Mutating a nanobody against a ketosteroid isomerase-like protein

The starting design is a nanobody (VHH) that sits against a ketosteroid isomerase-like protein from Pseudomonadota, using all three CDR loops and part of its framework. All complexes here are computed models, and all binding outcomes are predictions drawn from them, not measurements.

Target sequence: MPSRDTVERFVAMVVSGDHVGAIEAFYAEDASMQENLAPPRVGKAALIAHEKAALARVASVHTHPPQALLIDGDQVAIHWIFDFTLPDGSTRRFDEIALQTWRGELIQRERFFYDPATIR

Starting design: QVQLQESGGGLVQAGGSLRLSCAASGYTSSIAVMGWYRQAPGKEREFVAAILEGGGTDYADSVKGRFTISRDNAKNTVYLQMNSLKPEDTAVYYCAADHGPFLVDPQYWGQGTQVTVSS

Co-folded model of the target and the binder:
């Protein structure tokens, strides 16, 4: 189970905007991410490649401090808000819950919950 | 468990127009983004356009102003209106969809529809 200090260091890295670095430092090699009910994406290299490709589509990201952070044993739940600025200056807000299962000091599984209709 | 079916491809003279359609079926309620990629012979597949369920759009620079993506949420169908077509638009056009907010590594692909633009 993760320490609160480890979870808070992960959160700080995500809030700093270093989303790729957070995956590099805090995810297991065989970790998975799942969007809603989609089949999960598996493997740290695949997670990093996807994150880099998504960030390449935007001019910037502003990651709000967690709206909620809940830690119970191996499980961590985080309410994230991200504001993406696109190259044309328009913005898109992504408002989601991340539910994580940690194994020791590393994230093993993560599932994101959000309403796709709210992403404009 | 999402299936994508393209239609509307064909042969057209330079300067002409085509409209592509892509119907999504299966478990579509969690699809956040749909759109189009294309692949010309001997080239890598490239992004063309995307549309979010909420209506936001994104276009490759090479097609801005000429192509318009739209969607009919009631029919789970996305359209690509292609105007002022050029020979370099010749490619197989693939419908794509994903559960995340960006069409960067789409989980779902159609089989493709050929668009050929002659001089």
């Amino acid at each position: 189970m993760p320490s609160r200090d480890t979870v808070e260091r992960f959160v700080a890295m995500v809030v700093s905007g270093d989303h790729v670095g957070a995956i590099e430092a805090f995810y297991a090699e065989d970790a998975s991410m799942q969007e809603n009910l989609a089949p999960p994406r598996v493997g740290k290299a695949a997670l990093i490649a996807h994150e880099k490709a998504a960030l390449a589509r935007v001019a910037s990201v502003h990651t709000h401090p967690p709206q909620a952070l809940l830690i119970d044993g191996d499980q961590v739940a985080i309410h994230w808000i991200f504001d993406f600025t696109l190259p044309d200056g328009s913005t898109r807000r992504f408002d989601e819950i991340a539910l994580q299962t940690w194994r020791g000091e590393l994230i093993q599984r993560e599932r994101f919950f959000y309403d796709p209709a709210t992403i404009r | 468990q999402v299936q994508l079916q393209e239609s509307g491809g064909g042969l057209v003279q330079a300067g002409g127009s085509l409209r592509l359609s892509c119907a999504a079926s299966g478990y579509t309620s969690s699809i956040a983004v749909m759109g189009w990629y294309r692949q010309a012979p001997g080239k890598e597949r490239e992004f063309v356009a995307a549309i979010l369920e909420g209506g936001g759009t994104d276009y490759a620079d090479s097609v801005k102003g000429r192509f318009t993506i739209s969607r009919d949420n009631a029919k789970n169908t996305v359209y690509l209106q292609m105007n002022s077509l050029k020979p370099e638009d010749t490619a197989v056009y693939y419908c794509a969809a994903d559960h995340g907010p960006f069409l960067v590594d789409p989980q779902y692909w159609g089989q493709g529809t050929q668009v050929t633009v002659s001089s």

Residues are numbered sequentially along each chain, not by an antibody scheme. In CDR3, binder Pro101, Phe102 and Val104 cover a largely nonpolar surface that includes target Ala54, Val58, Phe84 and Phe94. Three target arginines also take part: Arg41 forms a salt bridge with binder Asp105, Arg57 meets both CDR3 and the framework, and Arg92 lies against CDR2. Each round mutates the working design, meaning the best design so far, and is compared with it.

Round 1. F102L changes binder Phe102, whose ring rests on target Ala54, Val58 and Phe84. The mutation is expected to leave the complex about as strong as before, and it is not kept. Leucine still reaches target Ala54 and Val58 but not Phe84. Elsewhere, binder Gly54 gains a backbone hydrogen bond to target Arg120, while binder Gln107 loses its bond to the backbone of target Pro39. A smaller hydrophobic side chain appears adequate here.

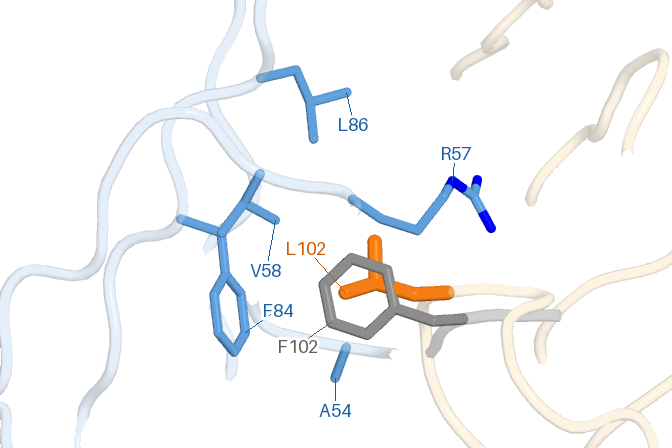
F102L beside target Ala54, Arg57, Val58, Phe84 and Leu86, with the old side chain gray, the new one orange and target residues blue. Dashes in these pictures mark polar contacts in a single prediction; some don't hold up in repeat predictions, and the text doesn't count them.

Round 2. T57D+V104Y alters binder Thr57, which has a backbone hydrogen bond with target Arg92, and binder Val104, which lies against target Ala53, Ala54 and Arg57. Judged against the working design, the variant's predicted hold is looser, so it is dropped. It cannot be placed reliably on the target. Tyrosine may be too bulky beside the target helix, but this round does not separate the two mutations.

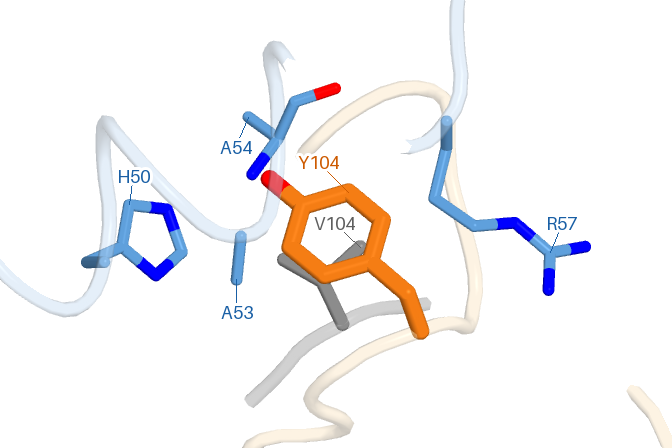
V104Y with target His50, Ala53, Ala54 and Arg57.

Round 3. H99W+F102M replaces binder His99, which touches target Ala38 and has a backbone hydrogen bond with target Tyr114, along with binder Phe102 on the nonpolar patch. The predicted outlook for binding is negative, and neither mutation is kept. The pose is uncertain, so crowding by tryptophan and the flexibility of methionine are only possible causes.

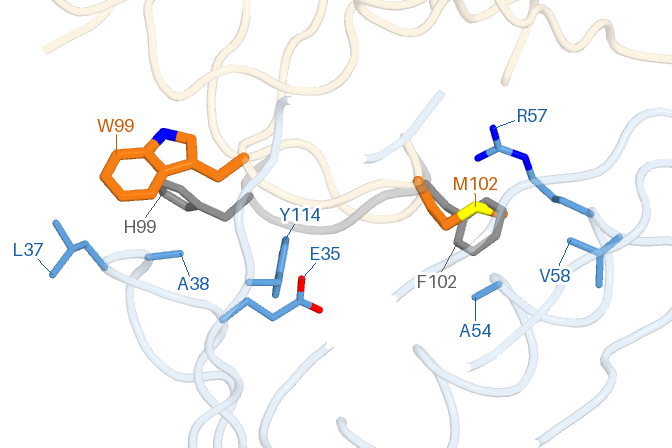
H99W+F102M among target Glu35, Leu37, Ala38, Ala54, Arg57, Val58 and Tyr114.

Round 4. E53W puts a large aromatic ring in place of binder Glu53, which contacts target Ala117. The computed verdict is a roughly equivalent binder, and glutamate stays. The model does not settle on a pose, so it cannot show whether the ring finds a partner.

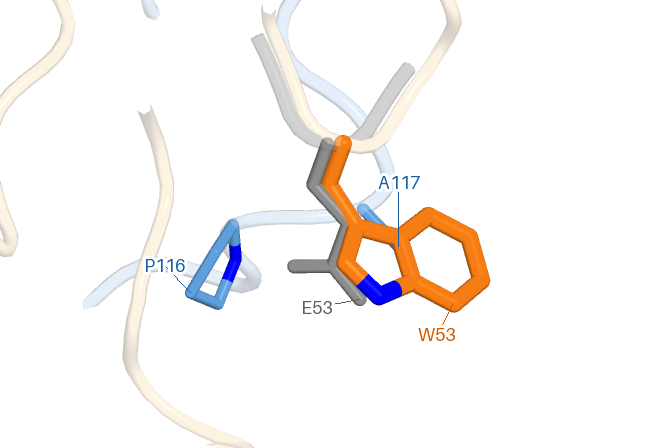
E53W next to target Pro116 and Ala117.

Round 5. L103Q introduces a polar amide at binder Leu103, which has a backbone hydrogen bond with target Arg57. This is expected to weaken the complex, and leucine is retained. No dependable pose emerges. Since glutamine could make the same backbone bond, the hydrophobic side chain may matter for another reason, perhaps in supporting the shape of CDR3.

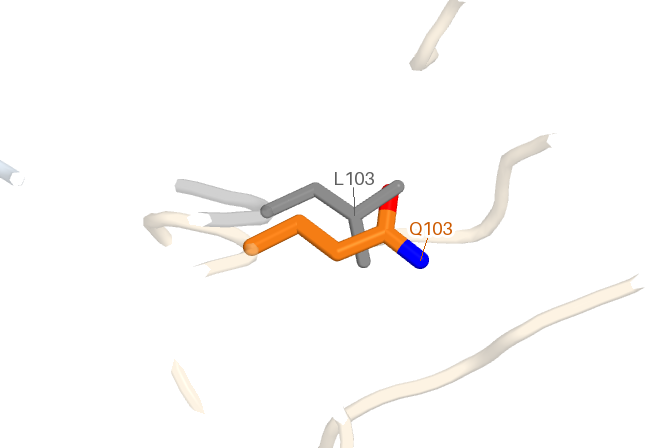
L103Q, with no target residue near enough to be drawn.

Round 6. S29N+G56K changes two marginal binder residues: Ser29 grazes target Pro116, and Gly56 grazes target Arg92 and Arg120. The modelled hold is looser than the working design's, and the pair is discarded. The new contacts are unresolved. Losing a glycine could strain CDR2, although the asparagine may also contribute.

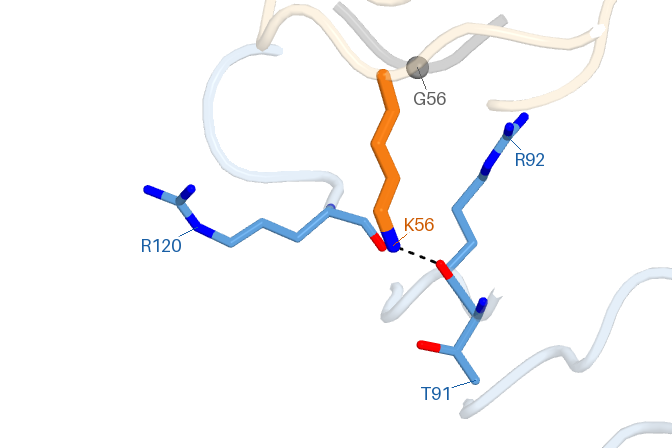
G56K near target Thr91, Arg92 and Arg120.

Round 7. A32R places a long, charged side chain at binder Ala32, which sits against target Pro116. The computed outlook is unfavorable, so alanine remains. The variant has no trustworthy pose, but a site that suits a methyl group plausibly lacks room for arginine.

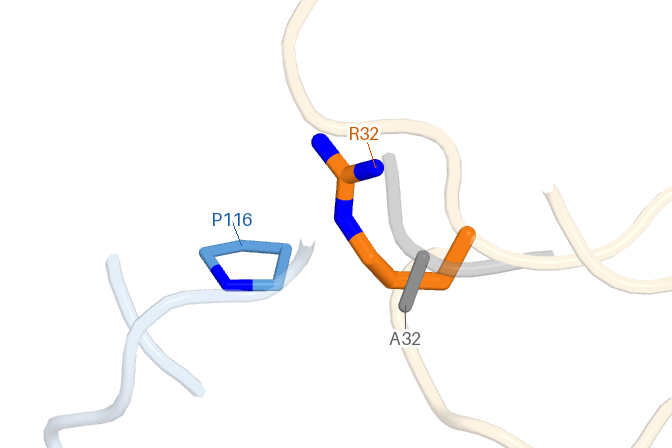
A32R beside target Pro116.

Round 8. P101M+L103A replaces binder Pro101, which rests on target Phe94 and Ile119, and shortens binder Leu103, the backbone partner of target Arg57. The prediction is an impaired binder, which is set aside. Its placement is uncertain. Removing either the rigid proline ring or the bulk of leucine might loosen CDR3.

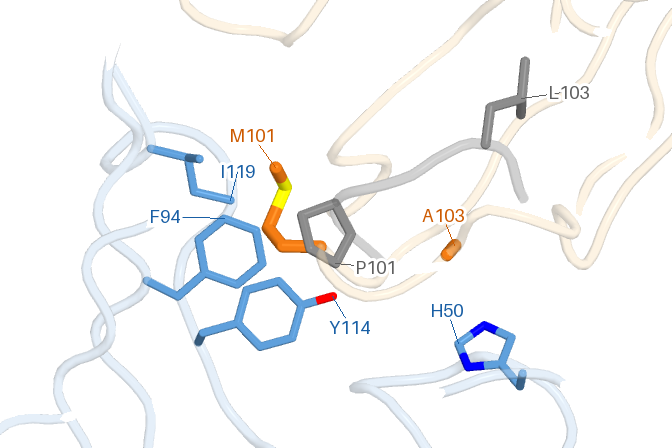
P101M+L103A with target His50, Phe94, Tyr114 and Ile119.

Round 9. I31A+L103D trims binder Ile31, in faint contact with target Pro116, and puts an acid at binder Leu103, with its backbone bond to target Arg57. The pair is expected to weaken the complex and is not adopted. No reliable contacts can be read. The result fits a preference for a large hydrophobic residue at position 103, though I31A may share the blame.

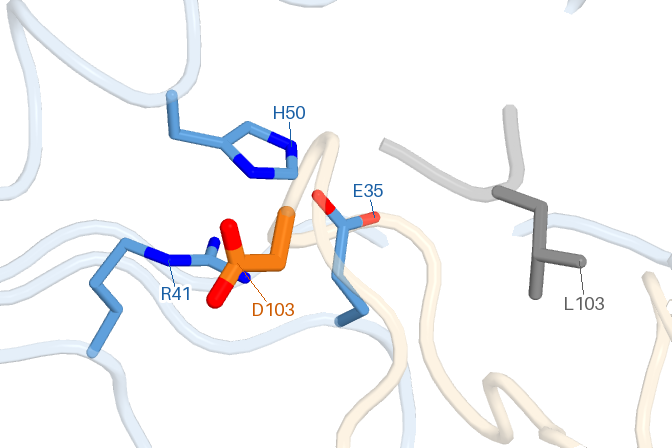
L103D, with the variant laid onto the earlier design's pose, shown with target Glu35, Arg41 and His50.

Round 10. E53R reverses the charge of binder Glu53, beside target Ala117. Against the working design, the predicted hold is firmer, and E53R is carried forward. Arginine keeps that contact and also lies against target Pro116. Because tryptophan brings no gain here, size alone is an unlikely explanation; a long, flexible chain or the change in charge may be what helps.

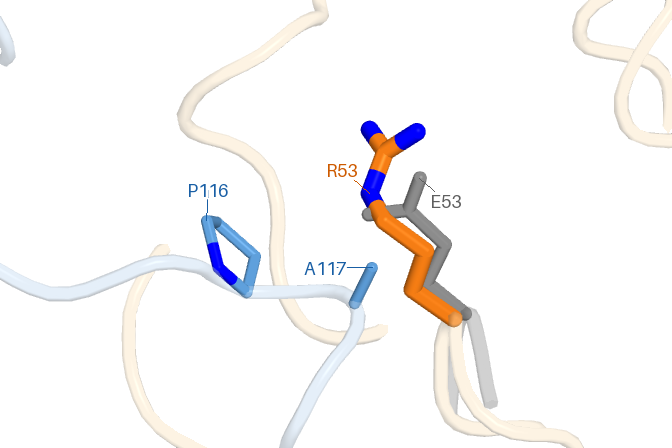
E53R alongside target Pro116 and Ala117.

Round 11. L103F puts an aromatic ring at binder Leu103, which only brushes target Arg57 in the current model. The predicted outlook is positive, and L103F joins the working design. Phe103 restores the backbone hydrogen bond with target Arg57. Binder Phe102 gains target His50 and Phe94 while leaving Phe84, and binder His99 loses its bond with target Tyr114. The benefit may be indirect, with the larger hydrophobic group seating the loop differently, which fits the poorer predictions for variants bearing glutamine, alanine or aspartate here.

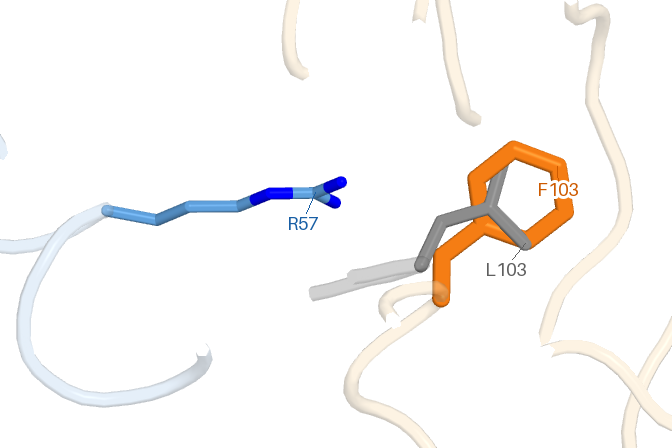
L103F with target Arg57.

Round 12. T57D, now made alone, changes binder Thr57, which at this stage only skims target Arg92. The computed verdict is an impaired binder, so threonine stays. Asp57 makes a backbone hydrogen bond with target Arg92, but binder Asp58 loses its salt bridge to that arginine. Binder Pro101 also leaves target Tyr114, and binder Gln107 trades packing on target Pro39 for a hydrogen bond. A second acid may disturb the charge pair next to it.

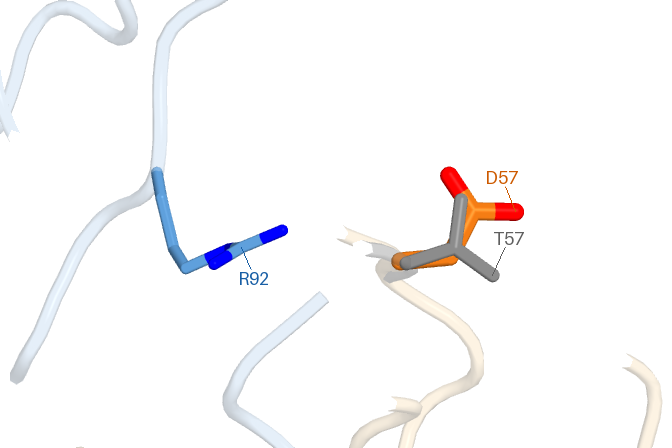
T57D beside target Arg92.

Round 13. G100S adds a small polar side chain to binder Gly100, which lightly touches target Glu35 and Tyr114. The strength of the complex is expected to stay about the same, and glycine is kept. Serine adds only a glancing contact with target His50, so it seems to fit without contributing much.

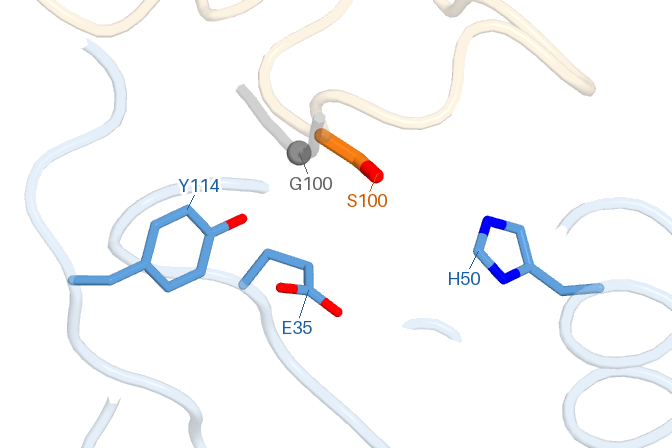
G100S among target Glu35, His50 and Tyr114.

Round 14. V104P replaces binder Val104, now resting on target His50, Ala53 and Arg57. The modelled hold is far looser than the working design's, and the mutation is rejected. No pose is reliable. Proline restricts the backbone and removes its amide hydrogen, which may distort CDR3 where it meets the target helix.

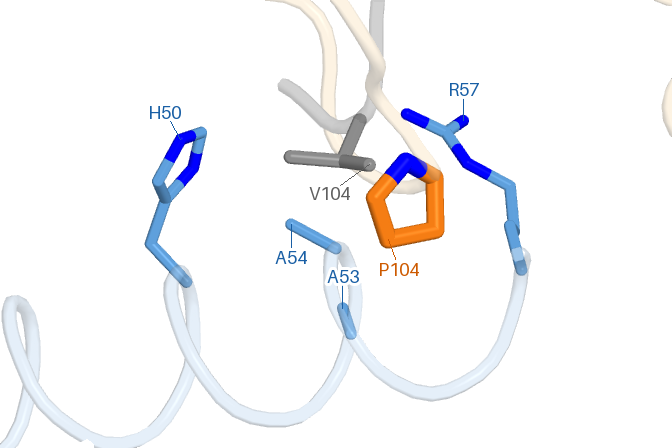
V104P with target His50, Ala53, Ala54 and Arg57.

Round 15. G54L adds a branched side chain at binder Gly54, just within reach of target Pro116, Ala117, Ile119 and Arg120. The predicted outlook is strongly negative, and glycine remains. The variant cannot be placed with confidence. Leucine may crowd this stretch of the target, or CDR2 may need backbone angles that favor glycine.

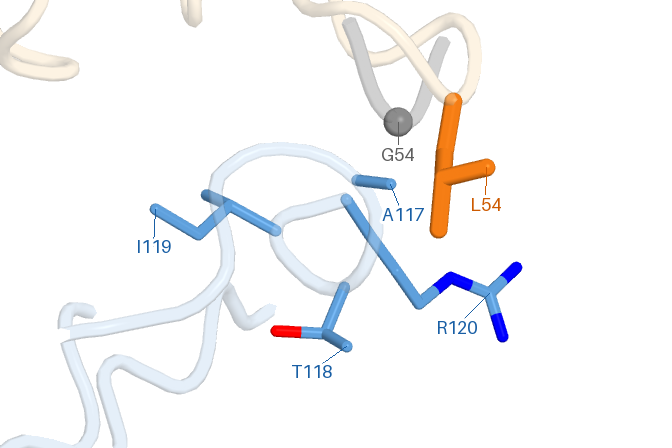
G54L near target Ala117, Thr118, Ile119 and Arg120.

Round 16. G54K+D105E changes the same glycine and lengthens binder Asp105, which has a salt bridge with target Arg41 and a hydrogen bond to target His50. The prediction is a severely impaired binder, and the pair is dropped. Its geometry is unresolved. Round 15 makes the loss of glycine the likelier cause, although this pair cannot establish that.

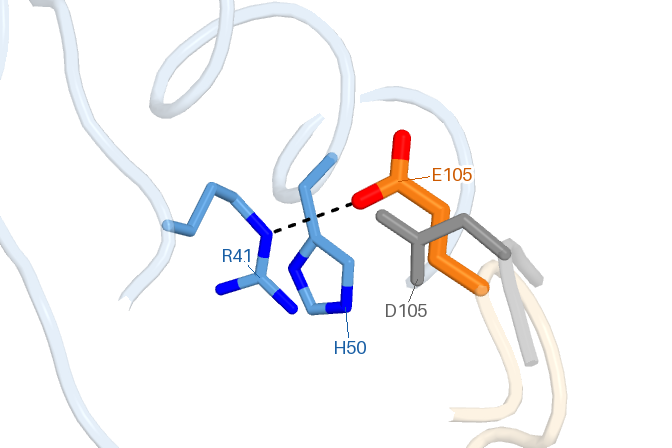
D105E with target Arg41 and His50.

Round 17. R53K exchanges one positive residue for another at binder Arg53, against target Pro116 and Ala117. The mutation is expected to leave binding essentially unchanged, so arginine stays. Lysine makes both contacts, suggesting that a long basic side chain suffices without the guanidinium group.

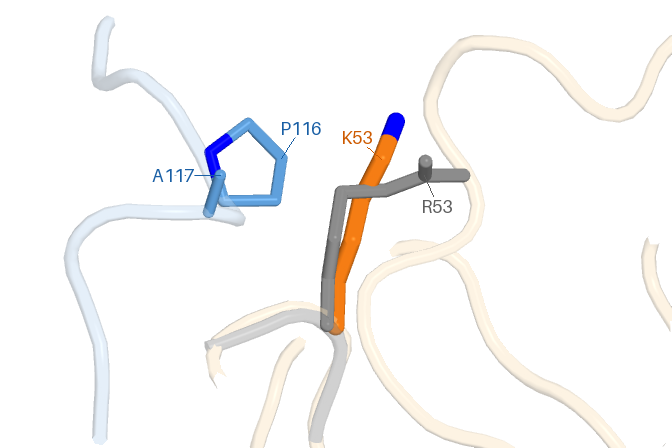
R53K beside target Pro116 and Ala117.

Round 18. G55F installs a ring at binder Gly55, which has no consistent contact with the target. Compared with the working design, the predicted hold is much looser, and the variant is discarded. Phenylalanine finds no lasting partner either, so contacts do not explain the loss. The glycine may be needed to shape the CDR2 turn.

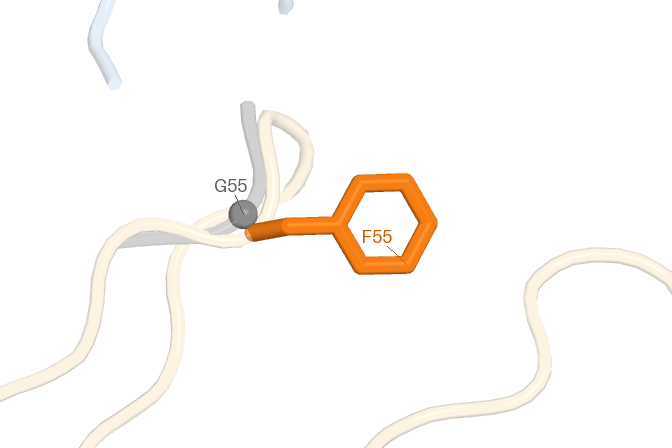
G55F, with no target residue close enough to appear.

Round 19. L52D+D105E puts an acid at binder Leu52, which lies against target Arg92 and Ile119, and lengthens binder Asp105, the partner of target Arg41 and His50. The computed verdict is a greatly improved binder, and both mutations are kept. Asp52 forms a salt bridge with target Arg92, while Glu105 retains the bridge to target Arg41 and rests against His50. The pose shifts: binder Thr57 gains hydrogen bonds to target Asp88, and binder Ala32 reaches target Ile119. In exchange, binder Tyr37, Asp58 and His99 lose their respective links to target Arg57, Arg92 and Ala38. Giving the arginine an acidic neighbor in place of leucine is a plausible source of the gain, but neither mutation is tested alone.

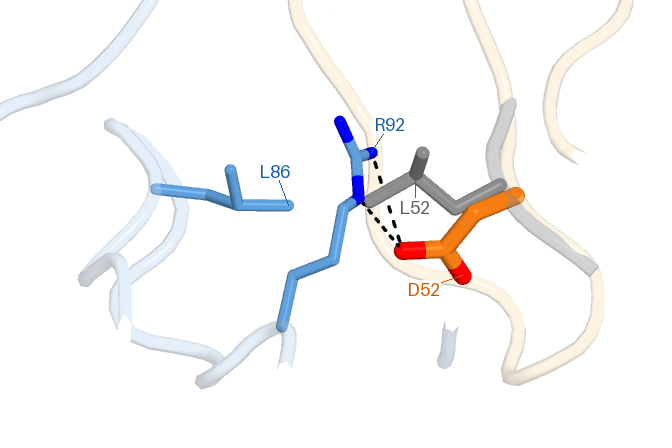
L52D with target Leu86 and Arg92, the old binder laid onto the new pose.

The best design overall carries L52D+E53R+L103F+D105E. Its interface is modelled with confidence, and it is predicted to bind far better than the starting design.

Final design: QVQLQESGGGLVQAGGSLRLSCAASGYTSSIAVMGWYRQAPGKEREFVAAIDRGGGTDYADSVKGRFTISRDNAKNTVYLQMNSLKPEDTAVYYCAADHGPFFVEPQYWGQGTQVTVSS

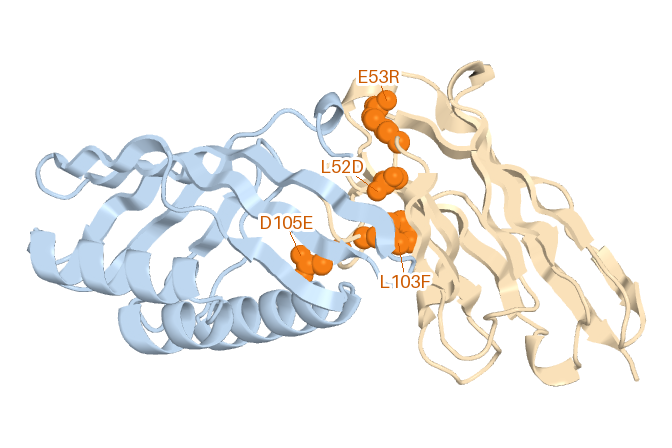
The whole final complex, with the target pale blue, the binder pale orange and the side chains that differ from the start as orange spheres.

For this target, the predictions favor a hydrophobic CDR3 center flanked by acids. Binder Pro101 covers target Phe94 and Ile119, binder Phe102 covers target Ala54, Val58 and Phe84, and binder Val104 fits against the target helix at His50, Ala53 and Ala54. Position 102 tolerates leucine, while position 103 does best with phenylalanine among the residues tried. Around this center, binder Asp52, Asp58 and Glu105 pair with target Arg92, Arg57 and Arg41, respectively. A long basic side chain is favored at binder position 53, beside target Ala117.

The predictions also favor keeping binder Ala32 small and leaving Gly54 and Gly55 as glycines, however little they touch the target. They disfavor a polar residue at position 103, proline at 104 and aspartate at 57: even on a surface rich in arginine, an added acid is expected to help only where its placement suits the neighboring contacts.